The target was the YpoC-like domain-containing protein from Niallia.

Target sequence: MRKSYCIHLSADLQIPQLTHLTKFTLEDIRLIESFQAEWPFIHEGAYIEGLNGFTPWKKEHIKTSVSTLINQWKLLKVEIAQYIAAKKKEQMYKGMVHGICFFLECIYWLNELPVNFKEGLISRNIKIMPINAEERLHFILSRVAGYHSFKQLEELFKELEKQFAIYLIKNKG

Starting minibinder sequence: SPRAISAALAILFSIFQRFLSRRRGESDDERRERKRRVLRLLQFQKNRYDDPGFRRLVQRAMRVIQSN

All structures and binding outcomes here were computational predictions, and none was measured.

The first mutant carried R56K and R60N, both in the binder's third helix. R56 had lain against target E38 and formed salt bridges with it and E27, while R60 had rested on target L75 and paired with E79. The mutant ranked far worse than the starting design, which remained the incumbent, the best design so far. No reliable complex was predicted. Lysine keeps the charge but lacks arginine's broad guanidinium group, and asparagine is short and neutral, so either could have loosened the hold on the target's glutamates.

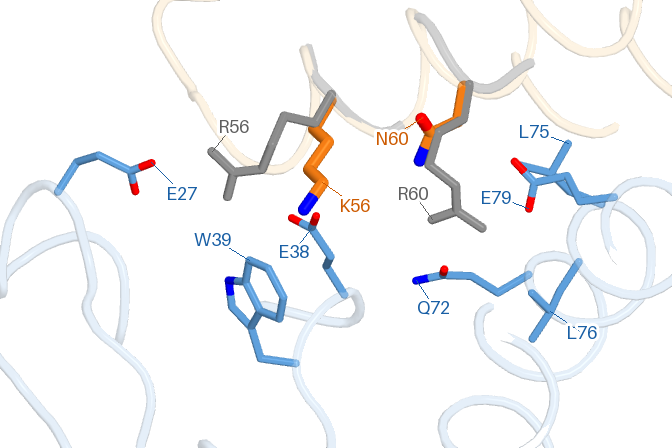
R56K and R60N laid onto the incumbent's pose near target E27, E38, L75 and E79, with old side chains gray, new ones orange and target residues blue. Throughout, dashed lines are the polar contacts of just the one model drawn; the text follows the consensus of the predictions, so the two can differ.

P52A and L57H came next. At the start of helix 3, P52 had sat against target E27 and L31, and farther along L57 had leaned on target Q72. Predicted binding was much weaker, with no dependable placement of the binder. Alanine offers less surface than the proline ring, and histidine is more polar than leucine, so both plausibly eroded nonpolar contact.

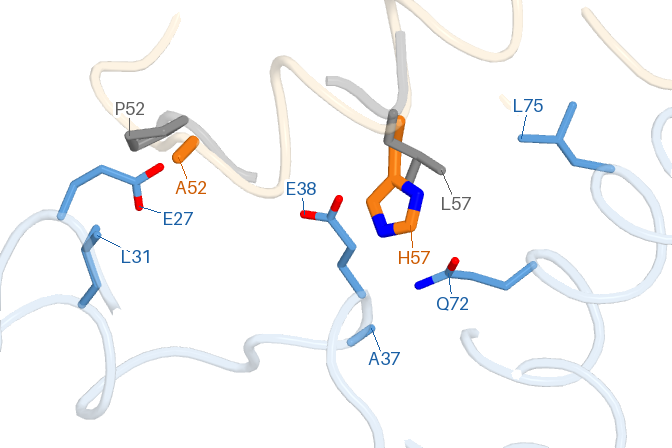
P52A and L57H laid onto the incumbent's pose near target E27, L31 and Q72.

Another mutant combined G53M with L57E in helix 3. G53 had only grazed target E38, and L57 supplied the contact with Q72. This pair ranked far below the incumbent and yielded no trustworthy pose. Methionine may have needed room that glycine did not, or glutamate may have brought an unwelcome negative charge toward an acidic surface.

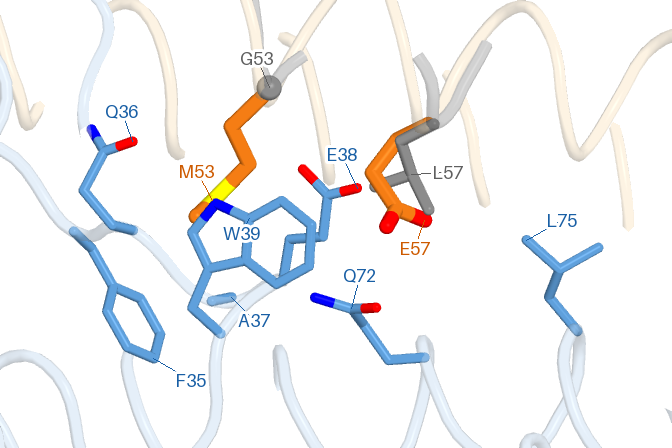
G53M and L57E laid onto the incumbent's pose near target E38, W39 and Q72.

F16L and A61T altered two binder residues facing target L75. F16 had pressed against it from helix 1, whereas A61 had just reached it from helix 3. The result was much weaker predicted binding, and the complex could not be modelled with confidence. Leucine might have covered L75 less well than an aromatic ring, while threonine is bulkier than alanine and less suited to a helix.

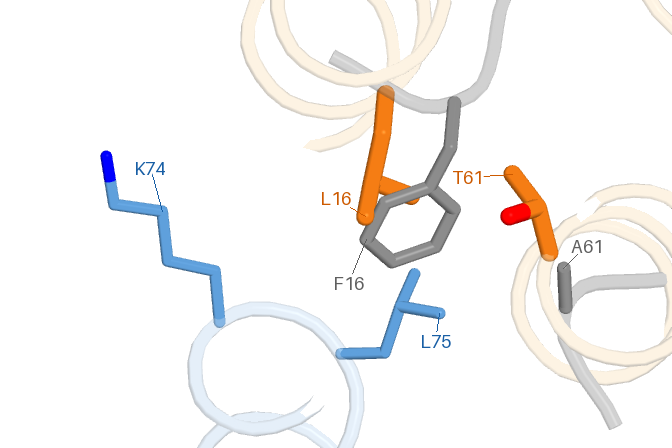
F16L and A61T beside target K74 and L75.

P2K and N68R added positive charge at the binder's two ends. P2 had brushed target E33 and S34, and N68 had brushed target V78 and Q82. The mutant ranked far worse, without a credible bound arrangement. Such faint original contacts did not explain so large a loss.

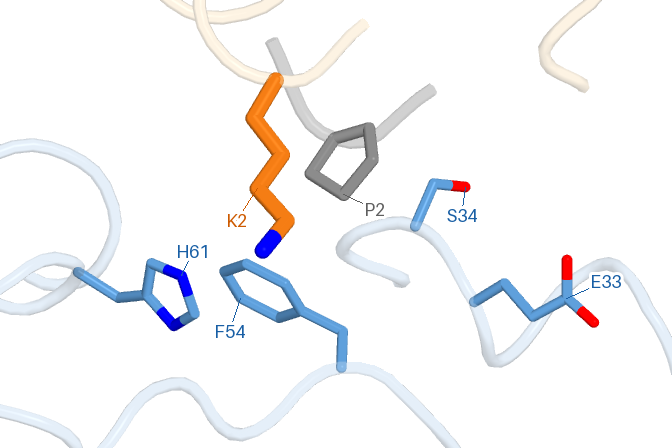
P2K near target E33, S34 and F54.

Q17L, in helix 1, was then paired with P52A. Q17 had made marginal contact with target K74, and P52 had met target E27 and L31. Predicted binding fell sharply, leaving the binder's position uncertain. Both mutants containing P52A had fared badly, which suggested a role for the proline, although each carried another change that could have been responsible.

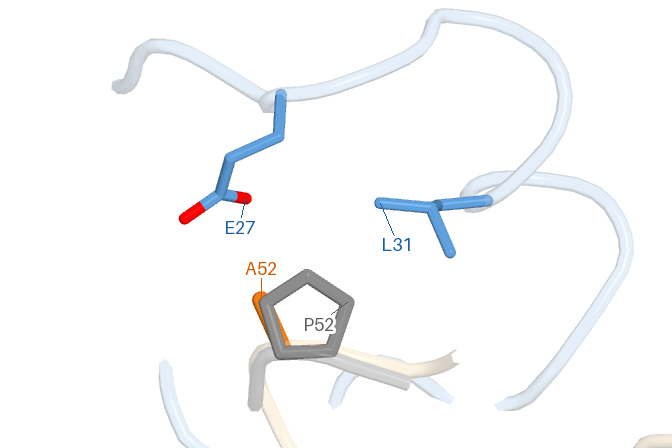
P52A laid onto the incumbent's pose beside target E27 and L31.

The following mutant joined F13Y to R56Q. The ring of F13, in helix 1, had lain across target N71 and Q72, and R56 had bridged target E27 and E38. It ranked far behind the incumbent, and no convincing complex emerged. Glutamine cannot form salt bridges, and tyrosine's added hydroxyl would have needed space and a hydrogen-bond partner. Either might have accounted for the drop.

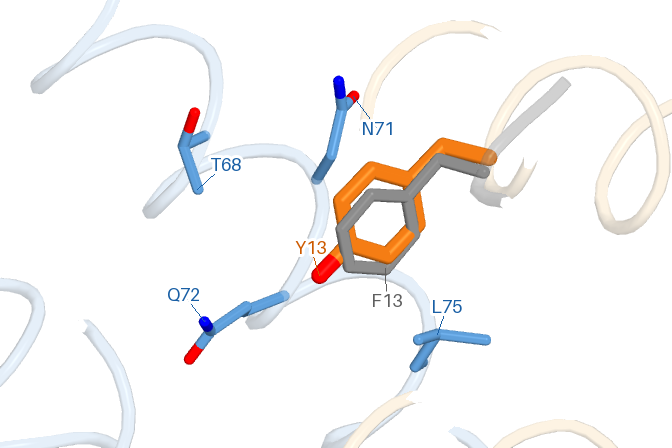
F13Y among target T68, N71, Q72 and L75.

R36Q and R56Y replaced two binder arginines. R36, in helix 2, had no lasting contact with the target, while R56 engaged target E27 and E38. Much weaker binding was predicted, again without a reliable pose. Lysine, glutamine and tyrosine at position 56 had now all accompanied large losses. That was consistent with a need for arginine's reach and charge together, though none was tried alone.

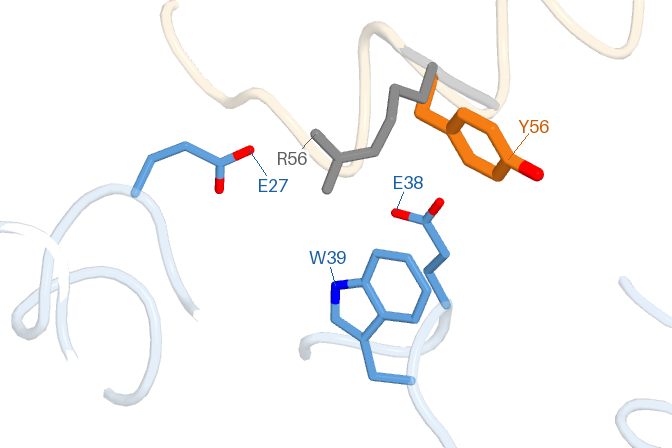
R56Y laid onto the incumbent's pose near target E27, E38 and W39.

D51Q and V64N lay at opposite ends of helix 3. D51, in the preceding loop, had lightly touched target L31, S34 and Q36, and V64 had nestled among target L75, V78 and E79. The mutant ranked far worse and had no well-defined place on the target. Asparagine probably suited that largely nonpolar pocket poorly. Aspartate often caps the start of a helix, so D51Q could also have unsettled the binder itself.

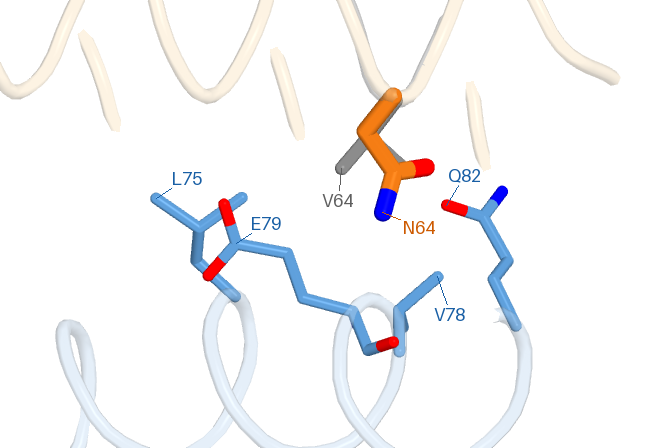
V64N laid onto the incumbent's pose among target L75, V78, E79 and Q82.

A61P was tried with N68L. A61 had skimmed target L75, and the terminal N68 had skimmed target V78 and Q82. Predicted binding weakened greatly, and the modelled complex was unreliable. Proline was the likelier culprit on chemical grounds, since it breaks backbone hydrogen bonding within a helix and here sat between the interface residues R60 and V64.

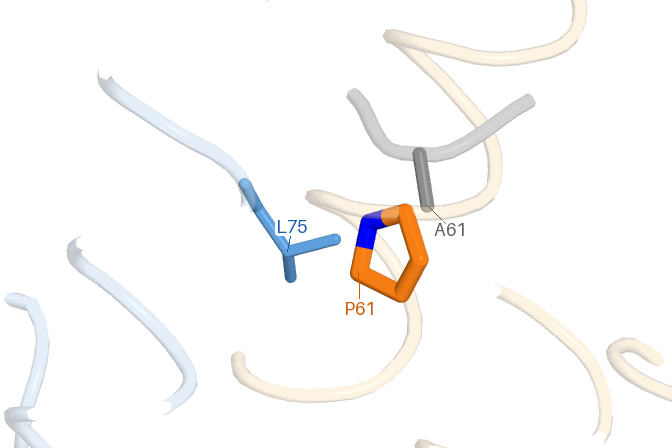
A61P beside target L75.

D50E and S67D followed. D50, in the loop before helix 3, had formed a salt bridge with target R2, and S67, near the end of that helix, had made slight contact with target Q82. The ranking was essentially unchanged, and the incumbent stayed. E50 held no persistent contact, D67 still only grazed Q82, and binder Q17 settled against target K74. The bridge to R2 therefore seemed dispensable, unless the new contact had offset its loss.

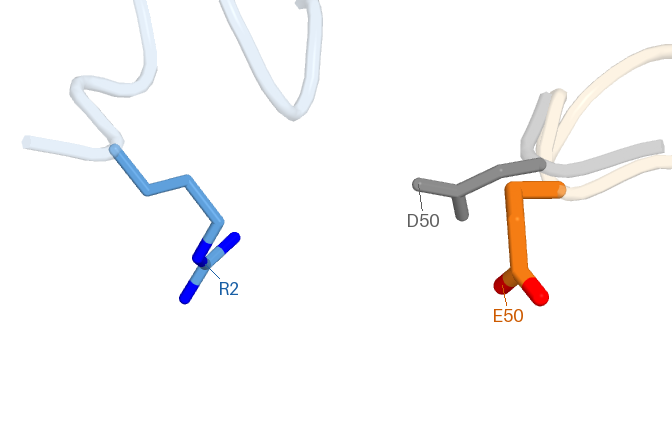
D50E near target R2.

A61L and V64F enlarged two side chains on the same face of helix 3. A61 had sat at the edge of target L75, and V64 had fitted against L75, V78 and E79. The pair ranked far worse, with no believable pose. Both replacements were hydrophobic, so crowding was a plausible cause: larger groups may have held the helix away from the target.

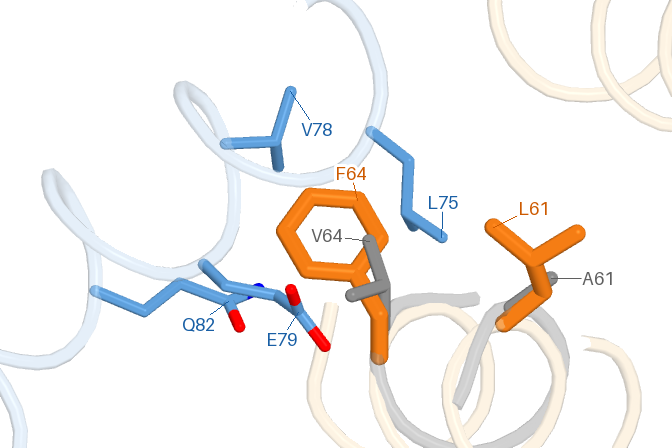
A61L and V64F laid onto the incumbent's pose near target L75, V78, E79 and Q82.

The next changes were S6Y in helix 1 and S67L in helix 3. The serines had only just reached target T64 and Q82, respectively. Predicted binding was weaker. Y6 lay against target F35 and T64, L67 rested on Q82, and the backbone of binder V64 gained a hydrogen bond to Q82. However, P52 lost its contacts with target E27 and L31, and R56 lost its bridge to E27. The larger side chains may have shifted the binder, trading valuable contacts for less useful ones.

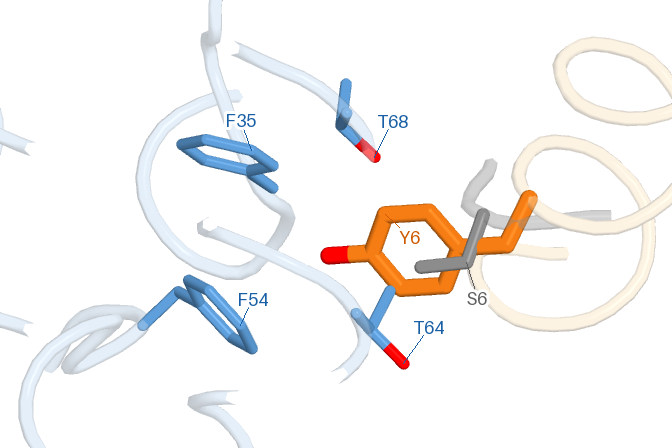
S6Y near target F35, F54, T64 and T68.

P2R was combined with R60L. P2 had been in faint contact with target E33 and S34, whereas R60 had both covered target L75 and paired with E79. This mutant ranked far lower and could not be docked with confidence. Leucine could supply nonpolar surface but, like asparagine earlier, no salt bridge. Loss of that charge was a reasonable explanation, although the other mutant with a basic residue at position 2 had also done badly.

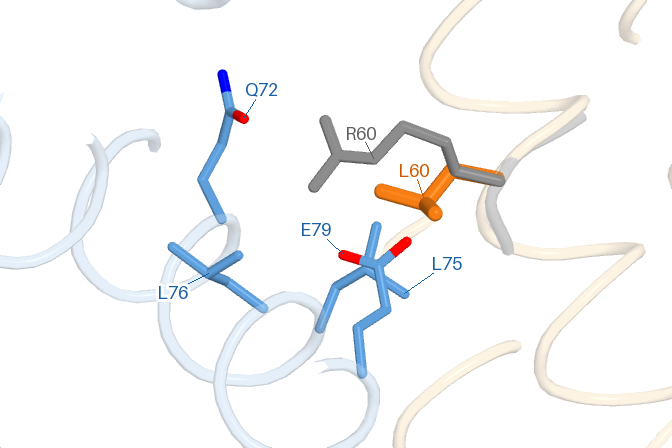
R60L laid onto the incumbent's pose near target Q72, L75, L76 and E79.

L41K in helix 2 and Q59E in helix 3 changed two binder residues that had made no sustained contact with the target. Predicted binding was stronger, and this mutant became the incumbent, carrying both changes forward. Neither K41 nor E59 engaged the target, so the contacts did not explain the gain. An effect on the binder's own fold or charge distribution was possible.

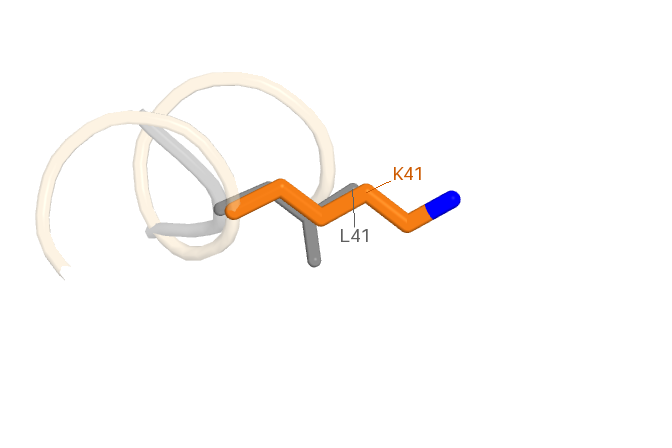
L41K, with no target residue close enough to be drawn.

On that background came Q17N and N68Q. In the incumbent, Q17 had rested against target K74, and N68 had lightly touched target V78 and Q82. The mutant ranked better and took over as the incumbent, with both changes kept. N17 formed a hydrogen bond to target N71, while Q68 remained as peripheral as N68 had been. Binder L9 gained contact with target T68, and A61 drew away from L75. The shorter amide at position 17 may have been better placed for hydrogen bonding, but its contribution was not separated from that of N68Q.

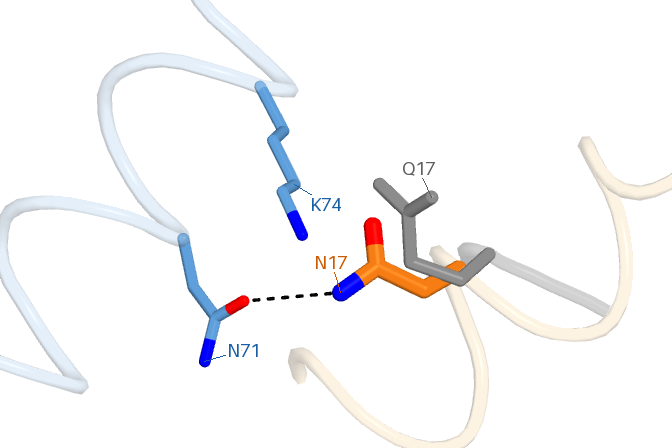
Q17N beside target N71 and K74.

V64A and S67N were then made in helix 3. V64 had occupied the pocket of target L75, V78 and E79, and in this incumbent S67 had been hydrogen-bonded to target Q82. Weaker binding was predicted, and neither change was kept. A64 gave up the pocket contacts and made a backbone hydrogen bond to Q82, which N67 only brushed. Binder L20 and A61 gained contact with target V78 and L75, respectively, but L9 left T68, F13 left L75, and D51 lost a hydrogen bond to target Q36. Alanine may have underfilled the pocket and let the binder shift, with the lost serine hydrogen bond perhaps adding to the cost.

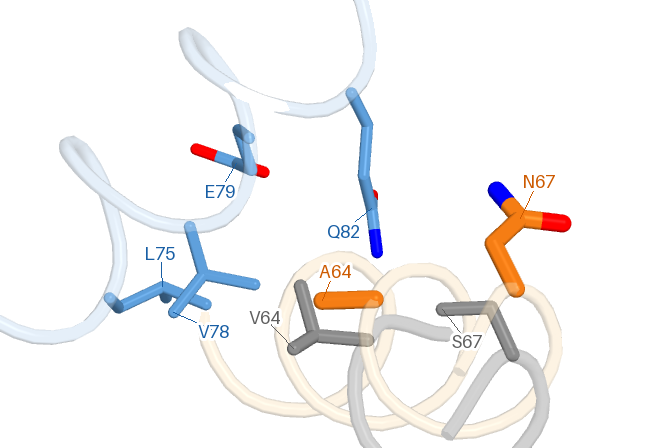
V64A and S67N near target L75, V78, E79 and Q82.

The best design overall carried Q17N, L41K, Q59E and N68Q. It ranked far better than the starting design, and its interface was predicted with confidence.

Final sequence: SPRAISAALAILFSIFNRFLSRRRGESDDERRERKRRVLRKLQFQKNRYDDPGFRRLVERAMRVIQSQ

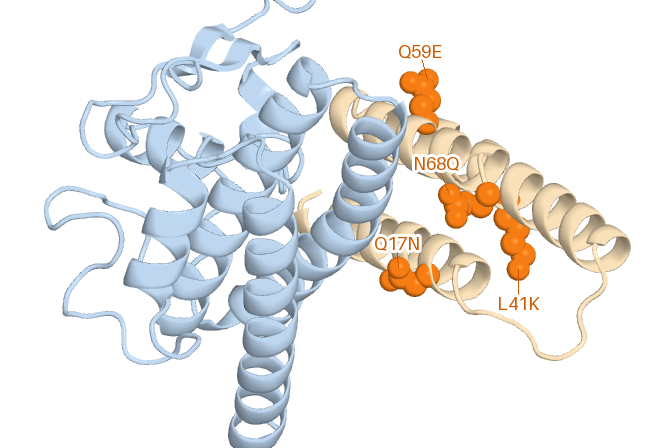
The whole final complex, with the target pale blue, the binder pale orange and side chains that differ from the start as orange spheres.

The predictions favored a binder that covered target L75 with hydrophobic side chains and answered the target's glutamates with arginines. Helix 3 carried much of that interface: P52 against target E27 and L31, R56 bridging E27 and E38, L57 against Q72, R60 spanning L75 and E79, and a compact, nonpolar V64 among L75, V78 and E79. Helix 1 supplied the aromatic rings of F13, over target N71, Q72 and L75, and F16, over L75, with I5 and L9 meeting S34 and T68. Around the edge, the best design used short polar side chains for hydrogen bonds, from binder N17 to target N71, D51 to Q36 and S67 to Q82.

Because every mutant held two changes, the preferences at single positions remained inferences. The predictions argued against replacing R56 or R60, losing P52, making position 57 polar, putting proline or a bulkier residue at 61, and making position 64 smaller, larger or polar. They also gave no support to basic residues at position 2 or added bulk at 6 and 67. What they favored was keeping the central contacts intact while varying the rim and the positions away from the target.